# Fitting a minibinder to the loops of YajD

A tyrosine sits in a loop of YajD, a putative HNH nuclease from Bacillales, offering a binder a broad ring to lean on and a hydroxyl to pair with. That ring and its neighbors formed the site for a 90-residue minibinder. Every structure and every effect on binding described here was computed, and none was measured.

The target, possibly one domain of the protein: MVVKSKKPCSQPGCISLTRERFCDQHKQDAAKQYDLYQRDSVTTRFYKSMPWRKLRASALNRDNYLCQDCMKKKRLTPAEMVHHEVEVKEDWSRRLDITNLTSLCNSCHNKRHTEKGGSH

The starting binder: DNPIKISKKKLFEKADFIAEFIKNNEFSEEEIKDFLEQIRGLYVPMMEIIRKRLEENPDDEKARKAMKRPKKLYTKLLQVLQKAKQRANQ

The two are predicted to dock like this:
Amino acid sequence: MVVKSKKPCSQPGCISLTRERFCDQHKQDAAKQYDLYQRDSVTTRFYKSMPWRKLRASALNRDNYLCQDCMKKKRLTPAEMVHHEVEVKEDWSRRLDITNLTSLCNSCHNKRHTEKGGSH
Amino acid sequence: DNPIKISKKKLFEKADFIAEFIKNNEFSEEEIKDFLEQIRGLYVPMMEIIRKRLEENPDDEKARKAMKRPKKLYTKLLQVLQKAKQRANQ
Repeated sequence: MVVKSKKPCSQPGCISLTRERFCDQHKQDAAKQYDLYQRDSVTTRFYKSMPWRKLRASALNRDNYLCQDCMKKKRLTPAEMVHHEVEVKEDWSRRLDITNLTSLCNSCHNKRHTEKGGSH
Repeated sequence: DNPIKISKKKLFEKADFIAEFIKNNEFSEEEIKDFLEQIRGLYVPMMEIIRKRLEENPDDEKARKAMKRPKKLYTKLLQVLQKAKQRANQ
């Protein structure tokens, strides 16, 4: 019976020995990085998808192609994007729910992110 | 939340809604000026595209018809905004 020899972890600078590609710590880290990459890729493909483009057009028409936050302030500003009230990454199941969509100008969209804790 | 390029023609299809909203609300002089600049910034490039098509083919009936509605709606919006500007200055 041949037992695999231990070798250094594949992470640059790591000296831990393992019978696998990564030691237990860096195996966990590699899995986390792969998951984050896959989630970003799925989100990117969603925003390029035809179902999204059709729903976005419907939301814009519903909102008269105007920023809805500006309208609440009695201002007329053309919409520049359609915003998910619950972000796609927070709740994937609501990504195509038109009631979760609001047309905004960039300024109002940025203001919402600043009020939510200033994410960049 | 991807930025989108809004069709300028689609916004002008909402001119009646916009005109009614302007009539029912008070605007500062700066707000009226800002909106006029935005509307002009949408209208002029759109009409320039149509004008170039008519220069290339003066018998282009699709381009000639495409010019009528946006011009009528833009003129209507200008009149409503001008009245709102006069009210704001009183």

The tyrosine was the target's Tyr65, flanked by Asn64 and Leu66. The binder laid its first helix across these and on toward Met71, Leu76 and Pro78, while its N-terminal tail reached Tyr47, Arg56 and the strand at Glu80. At each step, a script made one or more swaps in the current lead, the best design so far.

## I22L

We began in the binder's first helix, where Ile22 rested against the target's Leu76, and changed it to leucine. The variant was predicted to bind worse. Leu22 held no steady contact with the target. The two side chains are equally large and greasy, so the position of the branch may have mattered. The starting design remained the current lead.

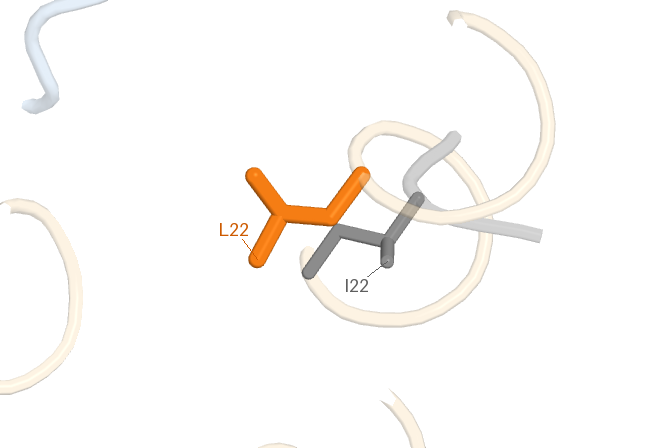
I22L, with the old binder laid onto the new pose, the old side chain gray and the new one orange; target residues, blue in these close-ups, are too distant to appear. In every panel, a dashed line is a polar contact in that particular model; some don't hold up in repeat predictions, and the text doesn't count them.

## S7P

Binder Ser7, in the loop just before the first helix, had no lasting contact with the target. With proline there, the design was predicted to bind better, and it became the current lead. Pro7 only grazed the target's Tyr65. Elsewhere, binder Ile6 gained Met81, Phe27 gained Leu76 and Phe35 gained Leu66, although Ile4 lost Leu60 and its backbone hydrogen bond to Glu80. Proline restricts the backbone, so it may have helped by steadying the entrance to the helix.

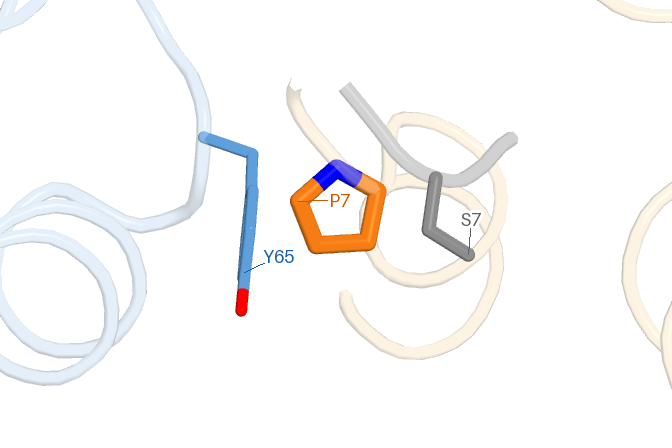
S7P beside the target's Tyr65.

## F21W

Next came tryptophan for binder Phe21, a first-helix residue lying against the target's Met71 and Leu76. This was predicted to bind worse, and phenylalanine stayed. Trp21 touched the same pair, while binder Leu11 lost Leu66 and Ile6 traded Leu60 and Met81 for Ala79. Perhaps, in this background, the larger ring nudged the helix without finding a new partner.

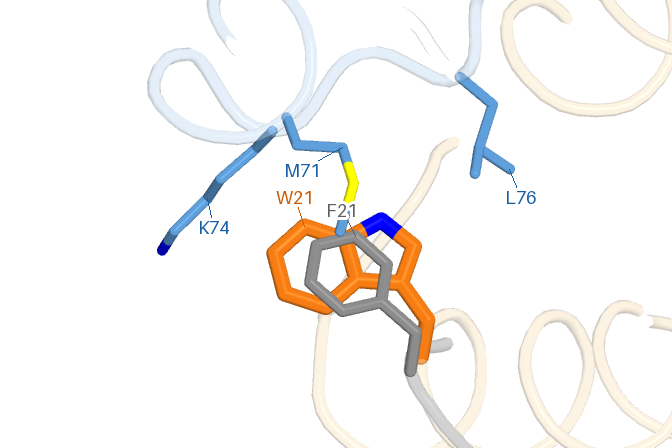
F21W with the target's Met71, Lys74 and Leu76.

## L11M

Leu11, early in the binder's first helix, nestled among the target's Tyr65, Leu66 and Pro78. A swap to methionine was predicted to bind worse and was dropped. Met11 kept Leu66 and Pro78 but missed Tyr65, and binder Gln38 lost its hydrogen bond to the backbone of Leu76. A slim, flexible chain probably filled this spot less well than branched leucine.

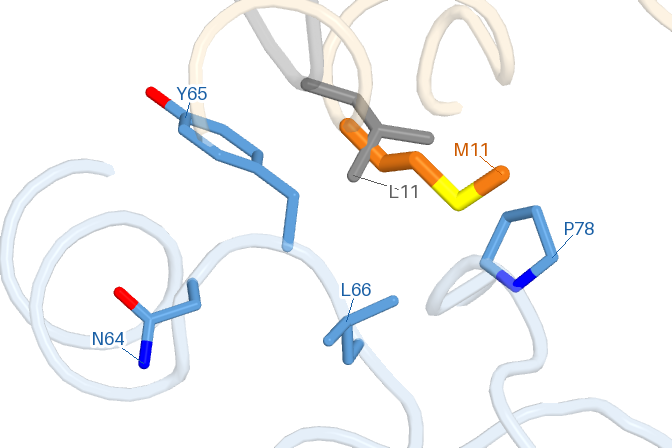
L11M among the target's Asn64, Tyr65, Leu66 and Pro78.

## F35V

In the binder's second helix, Phe35 spanned the target's Leu66, Leu76 and Pro78. Valine in its place was predicted to bind worse, leaving the current lead unchanged. Val35 reached only Leu76, and binder Leu11 and Phe27 each lost a partner. Valine is short and forms helices reluctantly, and either trait could have contributed.

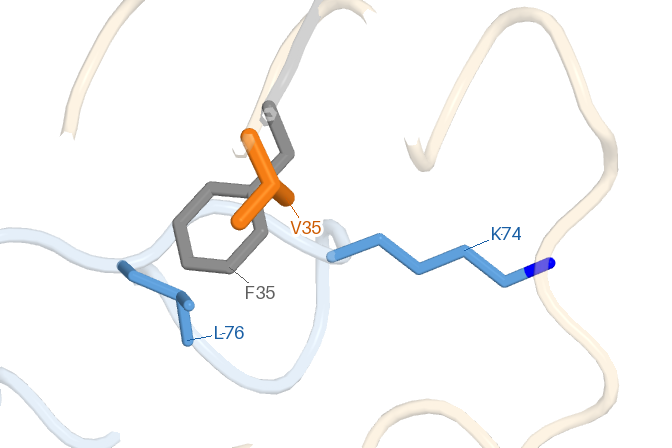
F35V near the target's Lys74 and Leu76, with the old binder laid onto the new pose.

## D1Q+L11R+F17Y+F27M

This step combined swaps across the binder. Asp1 had hydrogen-bonded to the target's His109 and His113, and Leu11 had sat among Tyr65, Leu66 and Pro78. Phe17 in the first helix had covered Asn64, Leu66 and Met71, and Phe27 in the following loop had met Lys74, Arg75 and Leu76.

The combination was predicted to bind far worse and was discarded. The pose shifted, leaving Gln1 and Arg11 without steady contacts. Tyr17 lost Leu66 but hydrogen-bonded to the target's Gln68, and Met27 kept only Lys74. Putting a charge into a greasy patch at position 11 is a plausible cause, but this step could not separate the swaps.

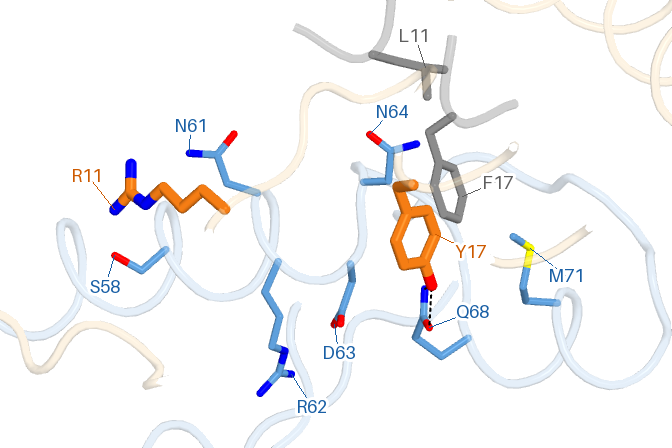
F17Y and L11R, with target residues including Asn61, Asn64, Gln68 and Met71.

## I4L+K14R+I18V+F21D

Binder Ile4 in the tail leaned on the target's Arg56. In the first helix, Lys14 hydrogen-bonded to Asn61 and lay along Asn64 and Tyr65, Ile18 brushed Leu66 and Leu76, and Phe21 covered Met71 and Leu76.

Swapping them all gave a design predicted to bind far worse, which went no further. In a shifted pose, Leu4 still met Arg56, Arg14 bonded to the backbone of Asn61, and Val18 touched Asn64. Asp21 hardly reached the target, and binder Leu11 and Phe17 both lost Leu66. A small acid seems a poor substitute for a ring on a nonpolar surface, though the blame may be shared.

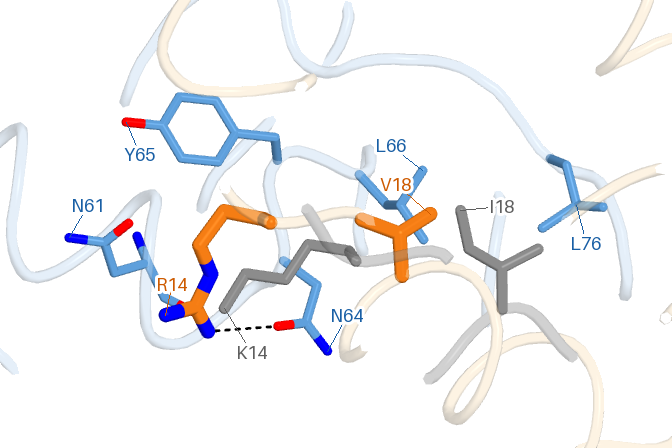
K14R and I18V with the target's Asn61, Asn64, Tyr65, Leu66 and Leu76.

## I4R+P7G+I18V+F35I

Here the binder residues in play were Ile4 against the target's Arg56, Pro7 just touching Tyr65, Ile18 skimming Leu66 and Leu76, and Phe35 on Leu66, Leu76 and Pro78. The result was predicted to bind far worse and was set aside. It could not be placed reliably on the target, so there were no contacts to interpret. Arginine facing arginine and a floppy glycine replacing proline were both suspects, but neither was tested alone.

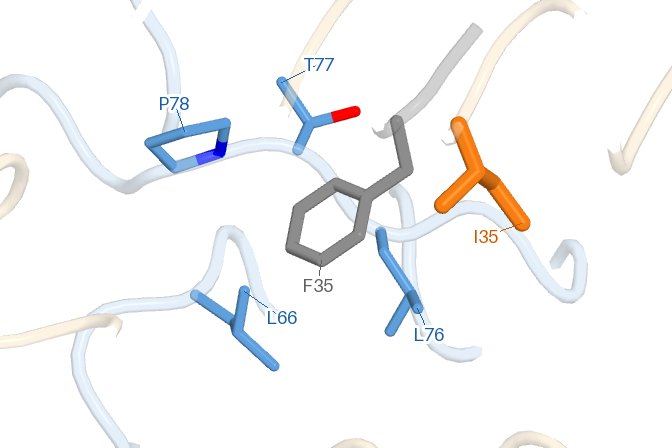
F35I with the target's Leu66, Leu76, Thr77 and Pro78.

## L11E

We returned to binder Leu11, between the target's Tyr65, Leu66 and Pro78, and tried glutamate. With that single swap the design was predicted to bind far worse, so leucine stayed. No trustworthy pose emerged. A carboxylate there would probably have to shed its water with no positive partner to compensate.

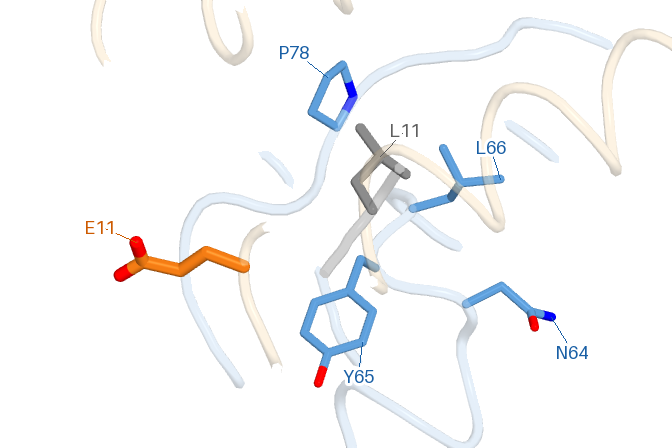
L11E laid onto the earlier design's pose, by the target's Asn64, Tyr65, Leu66 and Pro78.

## N25S

Asn25, in the loop after the binder's first helix, made only glancing contact with the target's Lys74. The serine variant was predicted to bind far worse and was not kept. Ser25 had no steady partner, binder Phe17 lost Leu66 and Met71, and Asn2 lost Tyr47. The residue's own contacts do not explain so large an effect. Asparagine may have been shaping the turn between the helices.

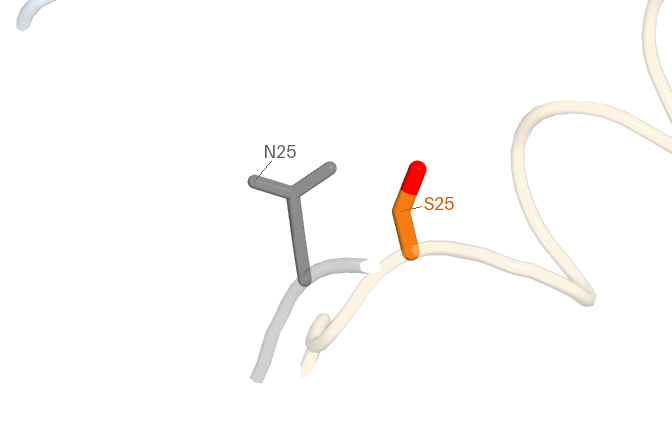
N25S, with the old binder laid onto the new pose and no target residue near enough to draw.

## L11Y

Tyrosine was then tried for binder Leu11, against the target's Tyr65, Leu66 and Pro78. It was predicted to bind far worse, and the current lead held. Tyr11 touched Tyr65 and Pro78 and hydrogen-bonded to the backbone of Tyr65, but it lost Leu66, and the binder's tail rearranged. The ring was probably too bulky for the space, which a new hydrogen bond did not make up for.

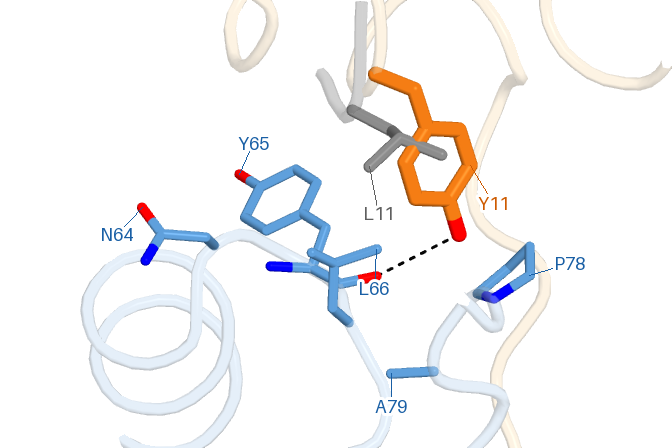
L11Y with the target's Asn64, Tyr65, Leu66, Pro78 and Ala79.

## F35L

Binder Phe35, lying over the target's Leu66, Leu76 and Pro78, now became leucine. This design was predicted to bind better and took over as the current lead. Leu35 touched only Leu76, just as valine had, so its own contacts cannot explain the difference. Nearby, binder Phe21 gained the target's Lys74 and Glu31 formed a salt bridge with it, although Ile22 and Phe27 lost Leu76. Leucine is longer than valine, less bulky than phenylalanine and comfortable in a helix, which may have let the second helix settle more favorably.

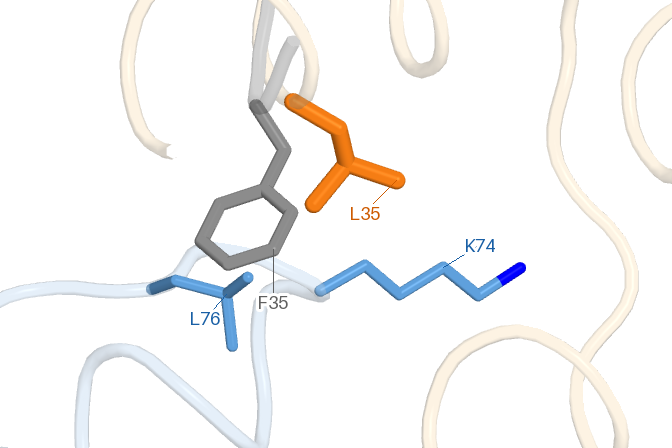
F35L near the target's Lys74 and Leu76, with the old binder laid onto the new pose.

## L11N

In the new background, binder Leu11 still met the target's Tyr65, Leu66 and Pro78. Asparagine there was predicted to bind far worse and was rejected. The pose moved, Asn11 found no steady partner, and the tail lost contacts with His109, Arg56 and Ala79. Asparagine is close to leucine in shape but polar, which suggests that the site needed greasiness as well as fit.

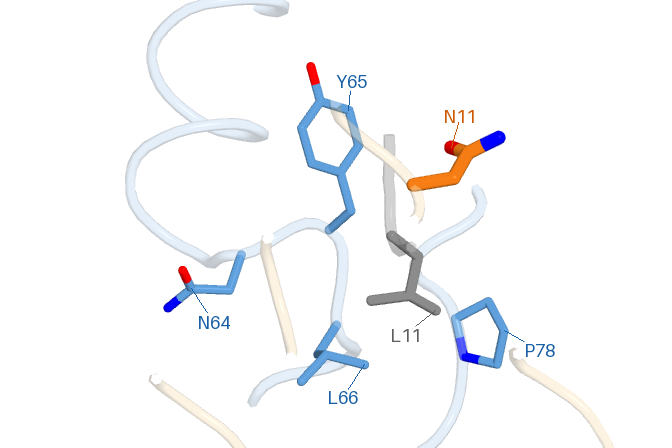
L11N with the target's Asn64, Tyr65, Leu66 and Pro78.

## L11M with Leu35 in place

Methionine came up again for binder Leu11, with its target neighbors Tyr65, Leu66 and Pro78. Once more it was predicted to bind worse, and leucine was retained. This time Met11 held Tyr65 and Leu66 and missed Pro78. In both backgrounds, methionine covered only part of what leucine covered, the likely reason for its showing.

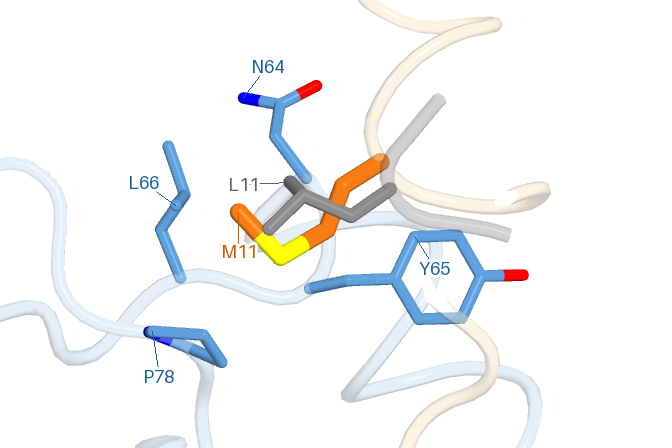
L11M in the Leu35 background, with the target's Asn64, Tyr65, Leu66 and Pro78.

## D1N+L11M+K14N+L78M

Binder Asp1 had bonded to the target's Tyr47 and His109, Leu11 had occupied its usual patch, and Lys14 had met Asn61, Asn64 and Tyr65. The binder's own Leu78, in its third helix, had no steady target contact.

Together these swaps were predicted to bind about the same, so the current lead stood. The pose shifted, and Asn1, Met11 and Met78 made no lasting contacts. Asn14 hydrogen-bonded to the backbone of the target's Asn64, binder Lys10 bonded to the backbone of Asn61, and Ile4 and Pro7 settled against Tyr65. The new arrangement may have offset the cost of methionine at position 11.

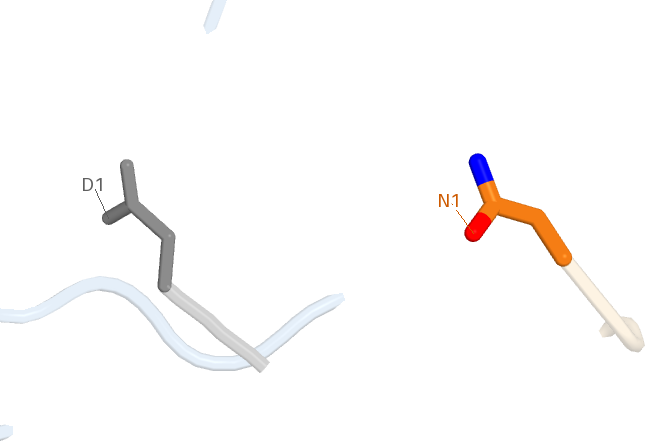
D1N, with the old binder laid onto the new pose and no target residue close enough to show.

## N2E+K10E+F21W+Q38D

In the binder, Asn2 touched the target's Tyr47, Lys10 lay on Tyr65, and Phe21 covered Met71, Lys74 and Leu76. Gln38, in the second helix, rested on Arg75 and Leu76 and hydrogen-bonded to the backbone of Leu76.

The combined variant was predicted to bind better, and all its swaps entered the current lead. Glu2 formed a salt bridge with Arg56, and Asp38 formed one with Arg75 while keeping the backbone bond. Glu10 and Trp21 retained their predecessors' partners, binder Ile18 gained Leu66, and Asp34 gained Arg75. Pairing acids with the target's arginines is an attractive explanation, but no swap can claim the gain alone. Tryptophan had been unfavorable by itself in an earlier background and may simply have been carried along.

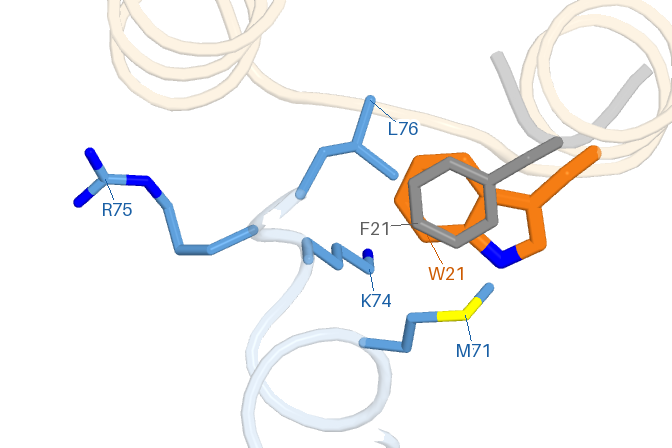
F21W with the target's Met71, Lys74, Arg75 and Leu76.

## K8I

Lys8, at the start of the binder's first helix, had no steady contact with the target. Changing it to isoleucine left predicted binding essentially unchanged, and the swap was not adopted. Ile8 made no contact either, so the added greasy surface presumably had nothing to cover.

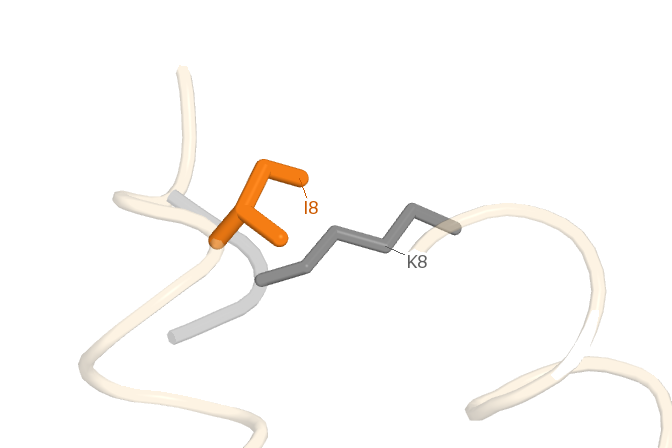
K8I, with no target residue near enough to draw.

## The resulting design

The best design overall carried N2E+S7P+K10E+F21W+F35L+Q38D. It was predicted to bind far better than the start, with a confidently modelled interface.

Its sequence: DEPIKIPKKELFEKADFIAEWIKNNEFSEEEIKDLLEDIRGLYVPMMEIIRKRLEENPDDEKARKAMKRPKKLYTKLLQVLQKAKQRANQ

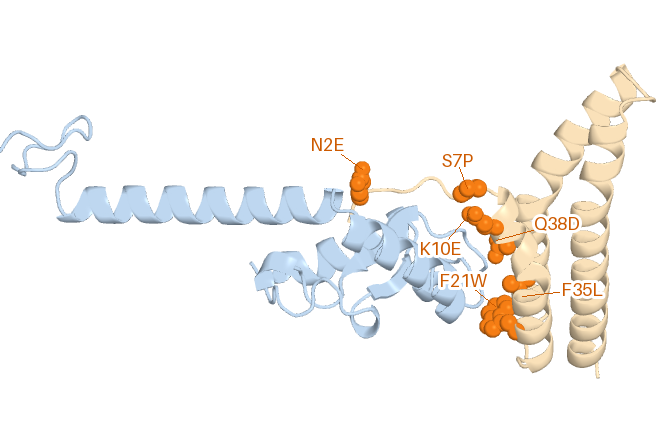
The whole final complex, with the target pale blue, the binder pale orange and the side chains that differ from the start as orange spheres.

## What this target wants

The predictions favored a nonpolar center with charged edges. At the center, binder position 11 called for leucine against the target's Tyr65, Leu66 and Pro78. Methionine alone was predicted to bind worse, and glutamate, asparagine or tyrosine far worse. Binder Phe17, Ile18 and an aromatic ring at 21 continued the cover across Leu66, Met71 and Leu76, while Lys14 hydrogen-bonded to Asn61. At position 35, facing Leu76, leucine was favored over phenylalanine, and phenylalanine over valine.

At the edges, the favored design met the target's positive charges with acids: Glu2 at Arg56, Glu31 at Lys74, and Asp34 and Asp38 at Arg75, though none was tested singly. Binder Ile4 and Ile6 laid the tail against the target, with Ile4 bonding backbone to backbone with Glu80.

The predictions also favored Pro7, Ile22 and Asn25 in the binder, despite their slight direct contact in the best design. They argued against charge, polarity or extra bulk at position 11, and against assuming that a residue is free to change because it hardly meets the target.